A binder for this site on a DNA breaking-rejoining protein from Pseudomonadota faces a mixed surface. Methionines and tyrosines offer nonpolar area to cover, but they lie among polar and charged groups that are costly to strip of water unless they get new partners. The structures and binding effects described here all come from computation, with nothing measured.

The target sequence: MNKLISSILLAASLVSSPVFAQQSDSRQEVVQFQKGSTHASLKGQIKGYESVDYQVRARAGQSMTVDFKPSKSSAYINVLPPESEEALFVGSMSGNHYEGALPTDGVYRVRVYLMRNAARRNEVAKYSLSISVNSGQ

The starting minibinder, 63 residues long: MKFKVYVPNNRPRPIPASPKNVKLFLKLYKAGKLIEVPSEDPKYVVYQNKDHEDQQFAVKEIQ

Computed backbone of the complex, before any changes:
């Protein structure tokens, strides 16, 4: 009796933690540039707690420009460097336009999401996203 | 006890706040412009700028 109750409680704790983390993880979408182009335009839609990571491979010393046009004012982008959750750009603080030098080689993620209040209300945002990678400064 | 400031989104783990965003948090806190709002993760206390609902901060106590 007591061992089974303790085991159930431990399982419930583990389930609640992993489940919440997994539901907030982003879908992954690889951005492909047409041959001879460094610009991509795309459209998408998110609802509630959904988010999408648009994966962009780039090299240190390049620059990236991102323009985000959402149907909801509480939809934002973050720009995340390779292998790190420390964002280069936080849209909820800085707006819908990112332009910056890229510090490392690898896969950058442009994450589209709804801020917590809109996500909790299960709102829907449609959007367009323009991404350019240049051999900048 | 010490604390660390984060910028929440809709993920389980919020993004660590940059020095600029920590400075903004402290400025809003001192000005009395922050209200506490429900947190989905009990390790964090979440504050919201009462004049801008999407400016939120998550604060975690460091052991």

Initially, binder residues Val7, Asn21, Gln55 and Phe57 gather around the target's Met93, while Pro8, Asp54 and Gln56 lie against its Met115. Every mutation below is on the binder.

If Arg11Leu is engineered into this binder, the target is predicted to find it an essentially unchanged partner. Neither side chain holds a lasting contact from this loop position, which may be why losing the charge matters little, although the pose shifts. The start remains the best design so far.

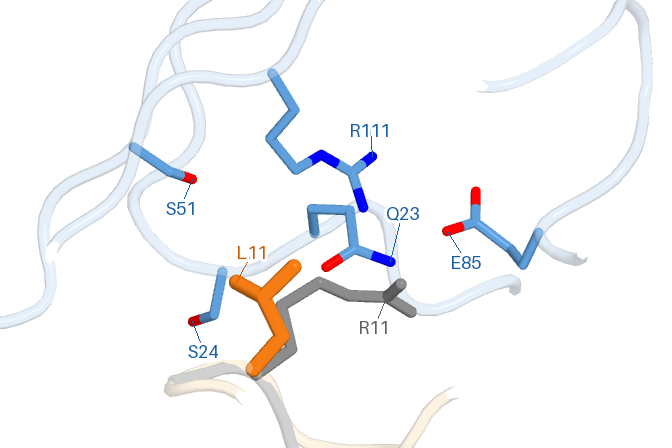
Arg11Leu, with the old side chain in gray, the new one in orange, and target residues including Gln23, Glu85 and Arg111 in blue. Throughout, dashed lines are the polar contacts of just the one model drawn; the text follows the consensus of the predictions, so the two can differ.

The thing to know about Ser39Trp with Asp54Arg is that the pair weakens the predicted interaction. Loop residue Ser39 has no regular partner, whereas Asp54 hydrogen-bonds to the target's Ser74 and Tyr76. Arginine cannot accept those bonds as a carboxylate does, making it the likelier culprit, but the variant has no reliable pose to inspect.

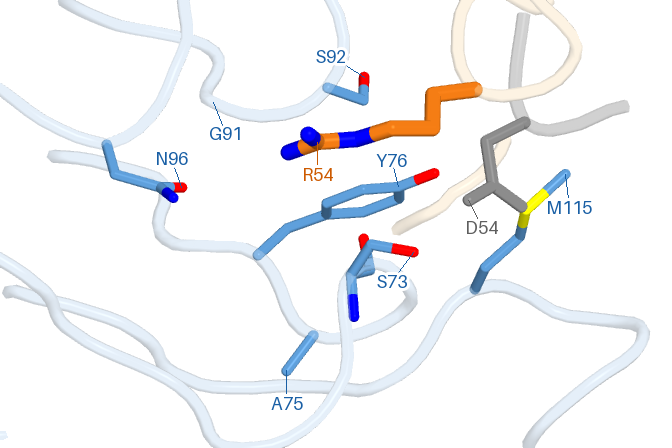
Asp54Arg near target residues Ser73, Tyr76 and Met115.

In terms of predicted binding, Asn10Ser with Glu53Asn is a large step backward from the best design so far. Both positions are in loops: Asn10 rests against the target's Tyr113, and Glu53 makes no consistent contact. Serine may be too short to reach the ring, though the complex is too uncertain to confirm this or separate the mutations.

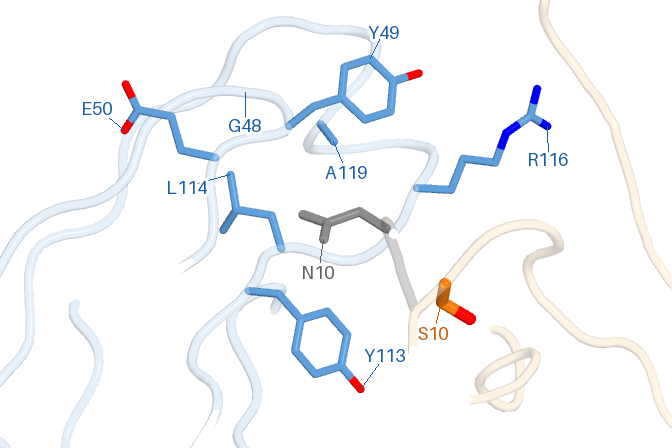
Asn10Ser near target residues Tyr49, Tyr113 and Leu114.

Asn21Tyr with Glu53Tyr: a much worse binder, by prediction. Asn21, in the binder's first helix, touches the target's Met93. An aromatic ring can pair well with methionine, but here it might crowd an already occupied patch. The binder cannot be placed with confidence, and the tyrosine at 53 could also be responsible.

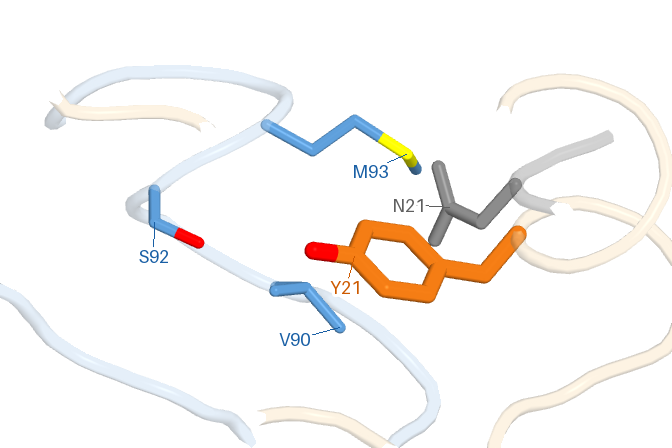
Asn21Tyr beside target residues Val90, Ser92 and Met93.

If Asn9Leu and Asp54Glu go in together, the target is expected to find the binder a looser partner. Loop residue Asn9 only grazes the target's Asn78 and Tyr113, and leucine offers their polar groups nothing. Glutamate keeps the charge at 54 but may overshoot the target's Ser74 and Tyr76. Without a dependable pose, both explanations are conjecture.

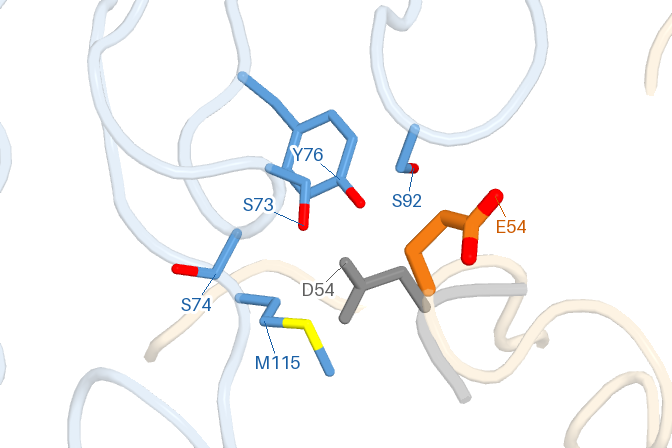
Asp54Glu near target residues Ser74, Tyr76 and Met115.

The thing to know about Asn9Glu is that it greatly strengthens the modelled interaction. Where asparagine hardly reaches the target, glutamate forms a salt bridge with Arg111, hydrogen-bonds to Asn78 and lies against Tyr113. Its added length and negative charge appear to suit this cluster of donors. The pose also adjusts: the Glu9 backbone bonds to that of target Arg116, and binder Asn10 bonds to the backbone of target Tyr49. This becomes the best design so far, and Glu9 is carried forward.

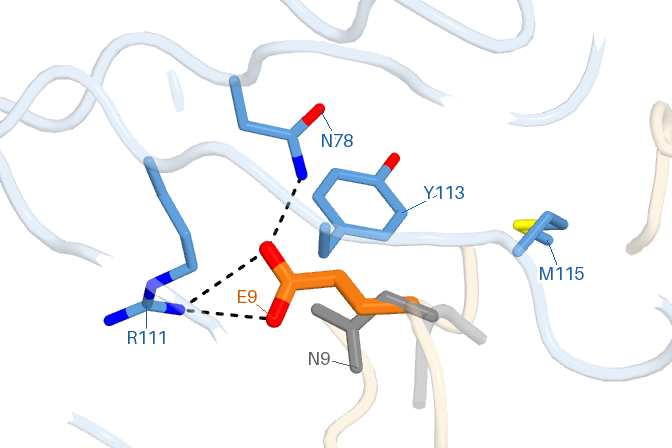
Asn9Glu among target residues Asn78, Arg111 and Tyr113.

In terms of computed binding, Gln56Ile is a major step backward. From its strand, Gln56 covers the target's Met115 and hydrogen-bonds to Arg116, while isoleucine merely brushes Met93. The pose moves, binder Pro8 leaves target Met115 and Arg116, and Glu9 loses its backbone bond. The position seems to need glutamine's reach and polar tip, which a branched hydrocarbon lacks.

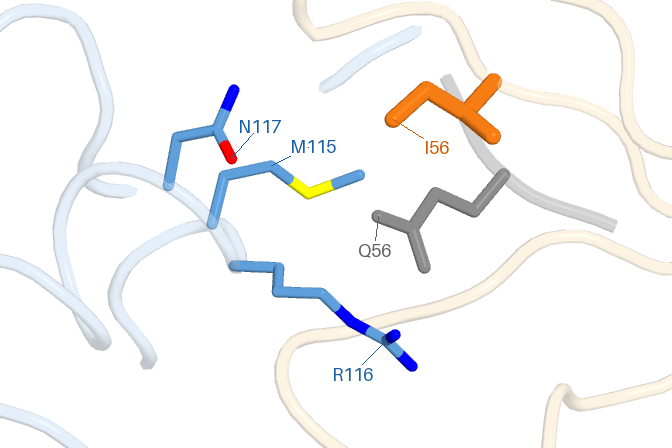
Gln56Ile beside target residues Met115, Arg116 and Asn117.

Asp54Ser: a worse binder in the prediction. Serine keeps the hydrogen bond and packing with the target's Tyr76 but gives up Ser74 and Met115. New bonds from binder Glu53 and Gln56 to target Asn117 do not make up the difference. This single mutation isolates the value of aspartate, probably because a forked carboxylate can span Ser74 and Tyr76.

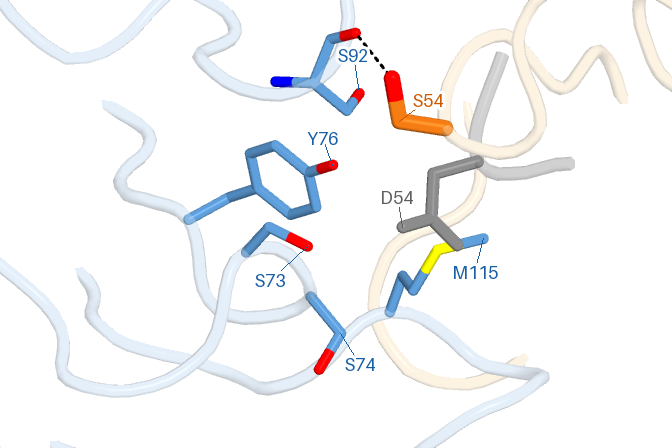
Asp54Ser near target residues Ser74, Tyr76 and Met115.

If Gln48Thr and Gln56Thr are built in, the target is predicted to find the binder a looser partner. Both strand positions lose reach. Thr48 drops the hydrogen bond to the target's Asn117, and Thr56 drops the one to Arg116, only skimming Met93 and Met115. The blame cannot be divided, but the result agrees with Gln56Ile in disfavoring a short, beta-branched residue at 56.

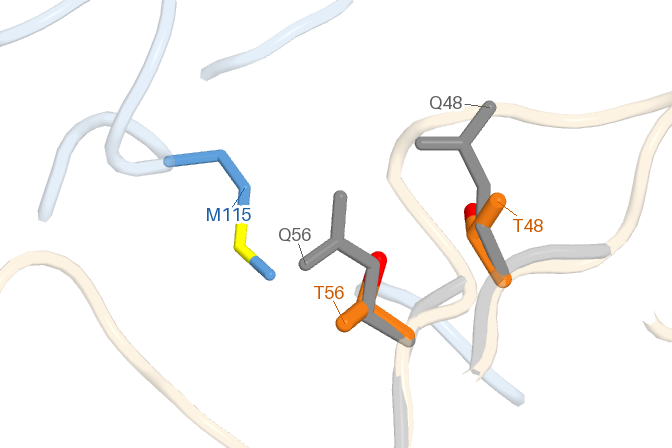
Gln56Thr and Gln48Thr with target Met115, the old binder laid onto the new pose.

The thing to know about Leu24Glu with Asp54His is that the pair sharply weakens the computed interaction. Histidine retains the aspartate's packing and its bond to the target's Tyr76, but loses the bond to Ser74. In the binder's helix, Leu24 lightly touches target Met93, whereas glutamate finds no stable contact. The missing bond and a charge near a nonpolar patch may both contribute.

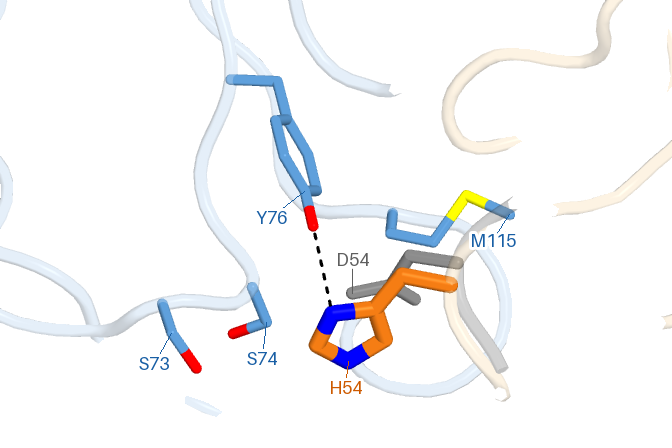
Asp54His against target residues Ser74, Tyr76 and Met115.

In terms of predicted binding, Arg11Gln with Pro14Tyr is an improvement over the best design so far. Position 11, which by now rests on the target's Tyr49, keeps that contact, and strand position 14 has no steady partner before or after. Binder Asn10 switches its hydrogen bond from the backbone of target Tyr49 to that of Leu114 and settles against Arg116 and Ala119, while Glu9 loses its backbone bond. Removing a positive charge near the target's arginines might help, but the contacts give no clear explanation. Both mutations are kept.

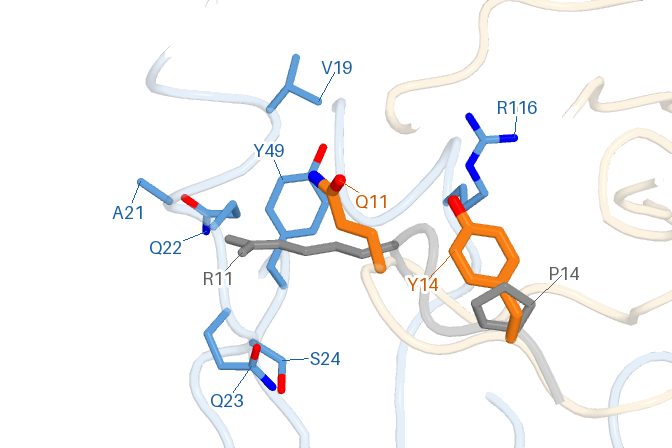
Arg11Gln and Pro14Tyr with target residues Gln23, Tyr49 and Arg116.

Pro8Ser with Gln11Glu: a far worse binder, as modelled. Glu11 trades the target's Tyr49 for salt bridges with Arg116 and Arg120, which looks attractive in isolation. However, strand residue 8 loses its packing on Arg116, and binder Asn10, Arg13 and Ile15 come away from target Ala119, Arg111 and Ala87, respectively. Losing proline's rigidity may loosen this segment, or the new bridges may pull it out of position.

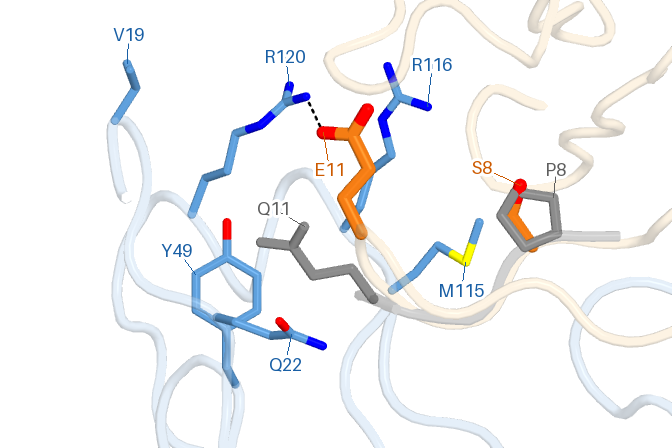
Gln11Glu and Pro8Ser with target residues Tyr49, Met115, Arg116 and Arg120.

If Glu9Arg and Arg13Val are introduced, the target is expected to find the binder a much looser partner, and no trustworthy pose emerges. Loop residue Arg13 lies against the target's Arg111 despite their like charges, so valine could relieve some repulsion. Any such benefit is probably overwhelmed at position 9, where a positive charge replaces the salt-bridge partner of that same arginine.

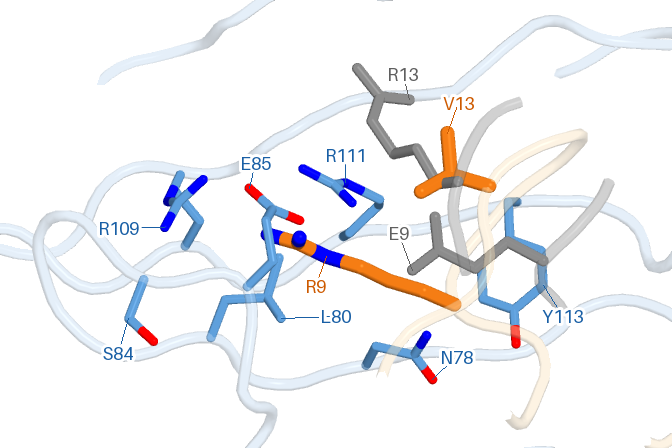
Glu9Arg and Arg13Val laid onto the earlier design's pose, with target residues Asn78, Glu85, Arg111 and Tyr113.

The thing to know about Val7Ile with Gln11Gly is that the pair strengthens the predicted interaction. On the first strand, isoleucine stays on the target's Met93 but lacks valine's contact with Val90. Glycine gives up target Tyr49 and scarcely meets Arg116. The gains appear nearby: Glu9 recovers its backbone bond to target Arg116, and Asn10 leaves target Leu114 to bond to the Tyr49 backbone and lean on Tyr113. Glycine's flexibility may let the loop settle, although isoleucine could share the credit. Both are carried forward.

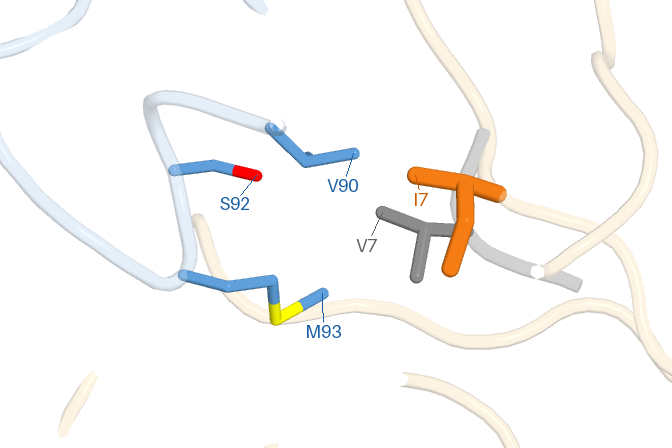
Val7Ile beside target residues Val90, Ser92 and Met93.

In terms of modelled binding, Glu9Lys is a long step backward from the best design so far, leaving no convincing pose. Glutamate engages the target's Asn78 and Arg111, whereas lysine cannot accept a hydrogen bond through its charged tip and would be expected to repel the arginine. With no accompanying mutation, the loss belongs to position 9.

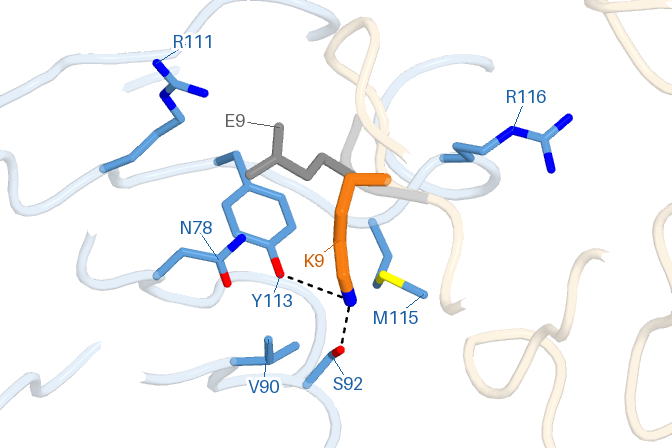
Glu9Lys among target residues Asn78, Arg111, Tyr113 and Arg116.

Glu9Met with Ser18Thr: a much worse binder, by computation. Methionine lies against the target's Arg111 and Tyr113 but supplies neither the salt bridge nor the bond to Asn78. Loop residue 18 loses its contact with target Glu86, and in the shifted pose binder Ile15 and Pro16 leave target Glu85. Filling the space at 9 seems insufficient without the charge, though threonine may add to the damage.

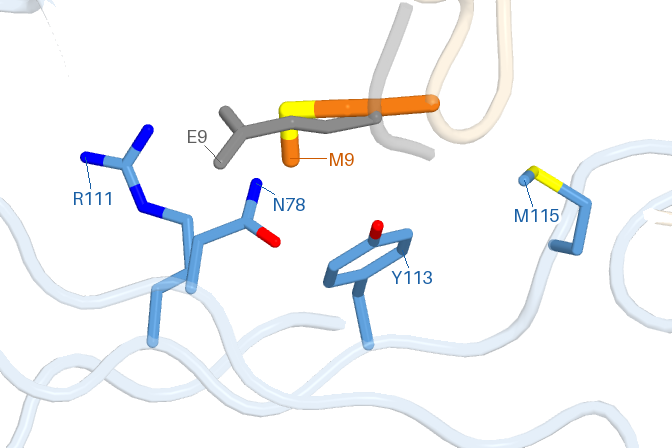
Glu9Met among target residues Asn78, Arg111 and Tyr113.

If Glu9Asp and Asn10Phe are engineered in, the target is predicted to find the binder a far looser partner. Aspartate still bonds to the target's Asn78 but loses Arg111 and Tyr113, plausibly because it is one methylene too short. Phenylalanine covers target Ser51, Arg111 and Tyr113 at the cost of the bond to the Tyr49 backbone, and binder Arg13 loses its hold on Ser51 and Arg111. Either mutation could account for much of the loss.

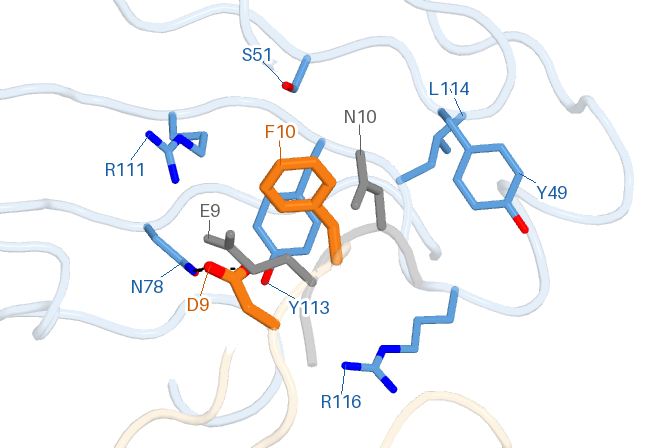
Asn10Phe and Glu9Asp with target residues Tyr49, Ser51, Asn78, Arg111 and Tyr113.

The best design overall carries Val7Ile, Asn9Glu, Arg11Gly and Pro14Tyr. It is predicted to bind far better than the start, with a confidently modelled interface.

Its sequence: MKFKVYIPENGPRYIPASPKNVKLFLKLYKAGKLIEVPSEDPKYVVYQNKDHEDQQFAVKEIQ

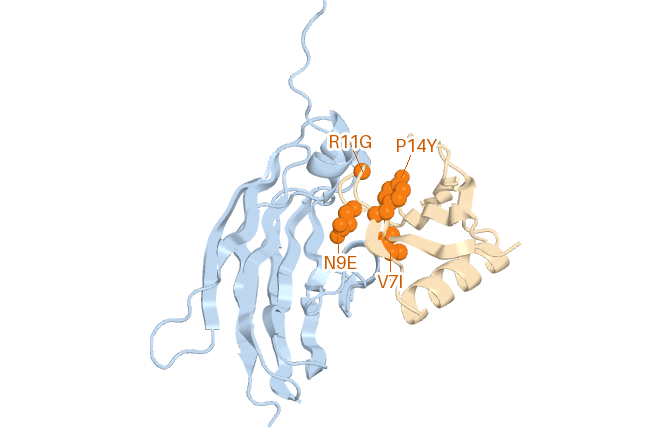
The whole final complex, with the target in pale blue, the binder in pale orange and the side chains that differ from the start as orange spheres.

For this target, the predictions most clearly favor glutamate at binder position 9, with the charge and length to reach the target's Arg111 and Asn78 while lying on Tyr113. They also favor aspartate at 54, spanning target Ser74 and Tyr76, and glutamine at 56, against target Met115 and Arg116. Each preference is supported by a single mutation.

Evidence from paired mutations is softer, but points to proline at 8, asparagine at 10 and a neutral residue at 11, with glycine in the best design. That design also surrounds the target's Met93 with Ile7, Leu24, Gln55 and Phe57, a mostly nonpolar cover. Binder Tyr14 hydrogen-bonds to target Arg116, and Ile15, Pro16 and Ser18 lie along the target's Glu85 and Glu86.

The predictions disfavor positive, nonpolar or shortened side chains at 9, beta-branched ones at 56, and every replacement tried at 54. They also argue against judging a mutation by its new contacts alone, since a design can gain salt bridges or aromatic packing and still fare much worse when neighboring contacts are lost.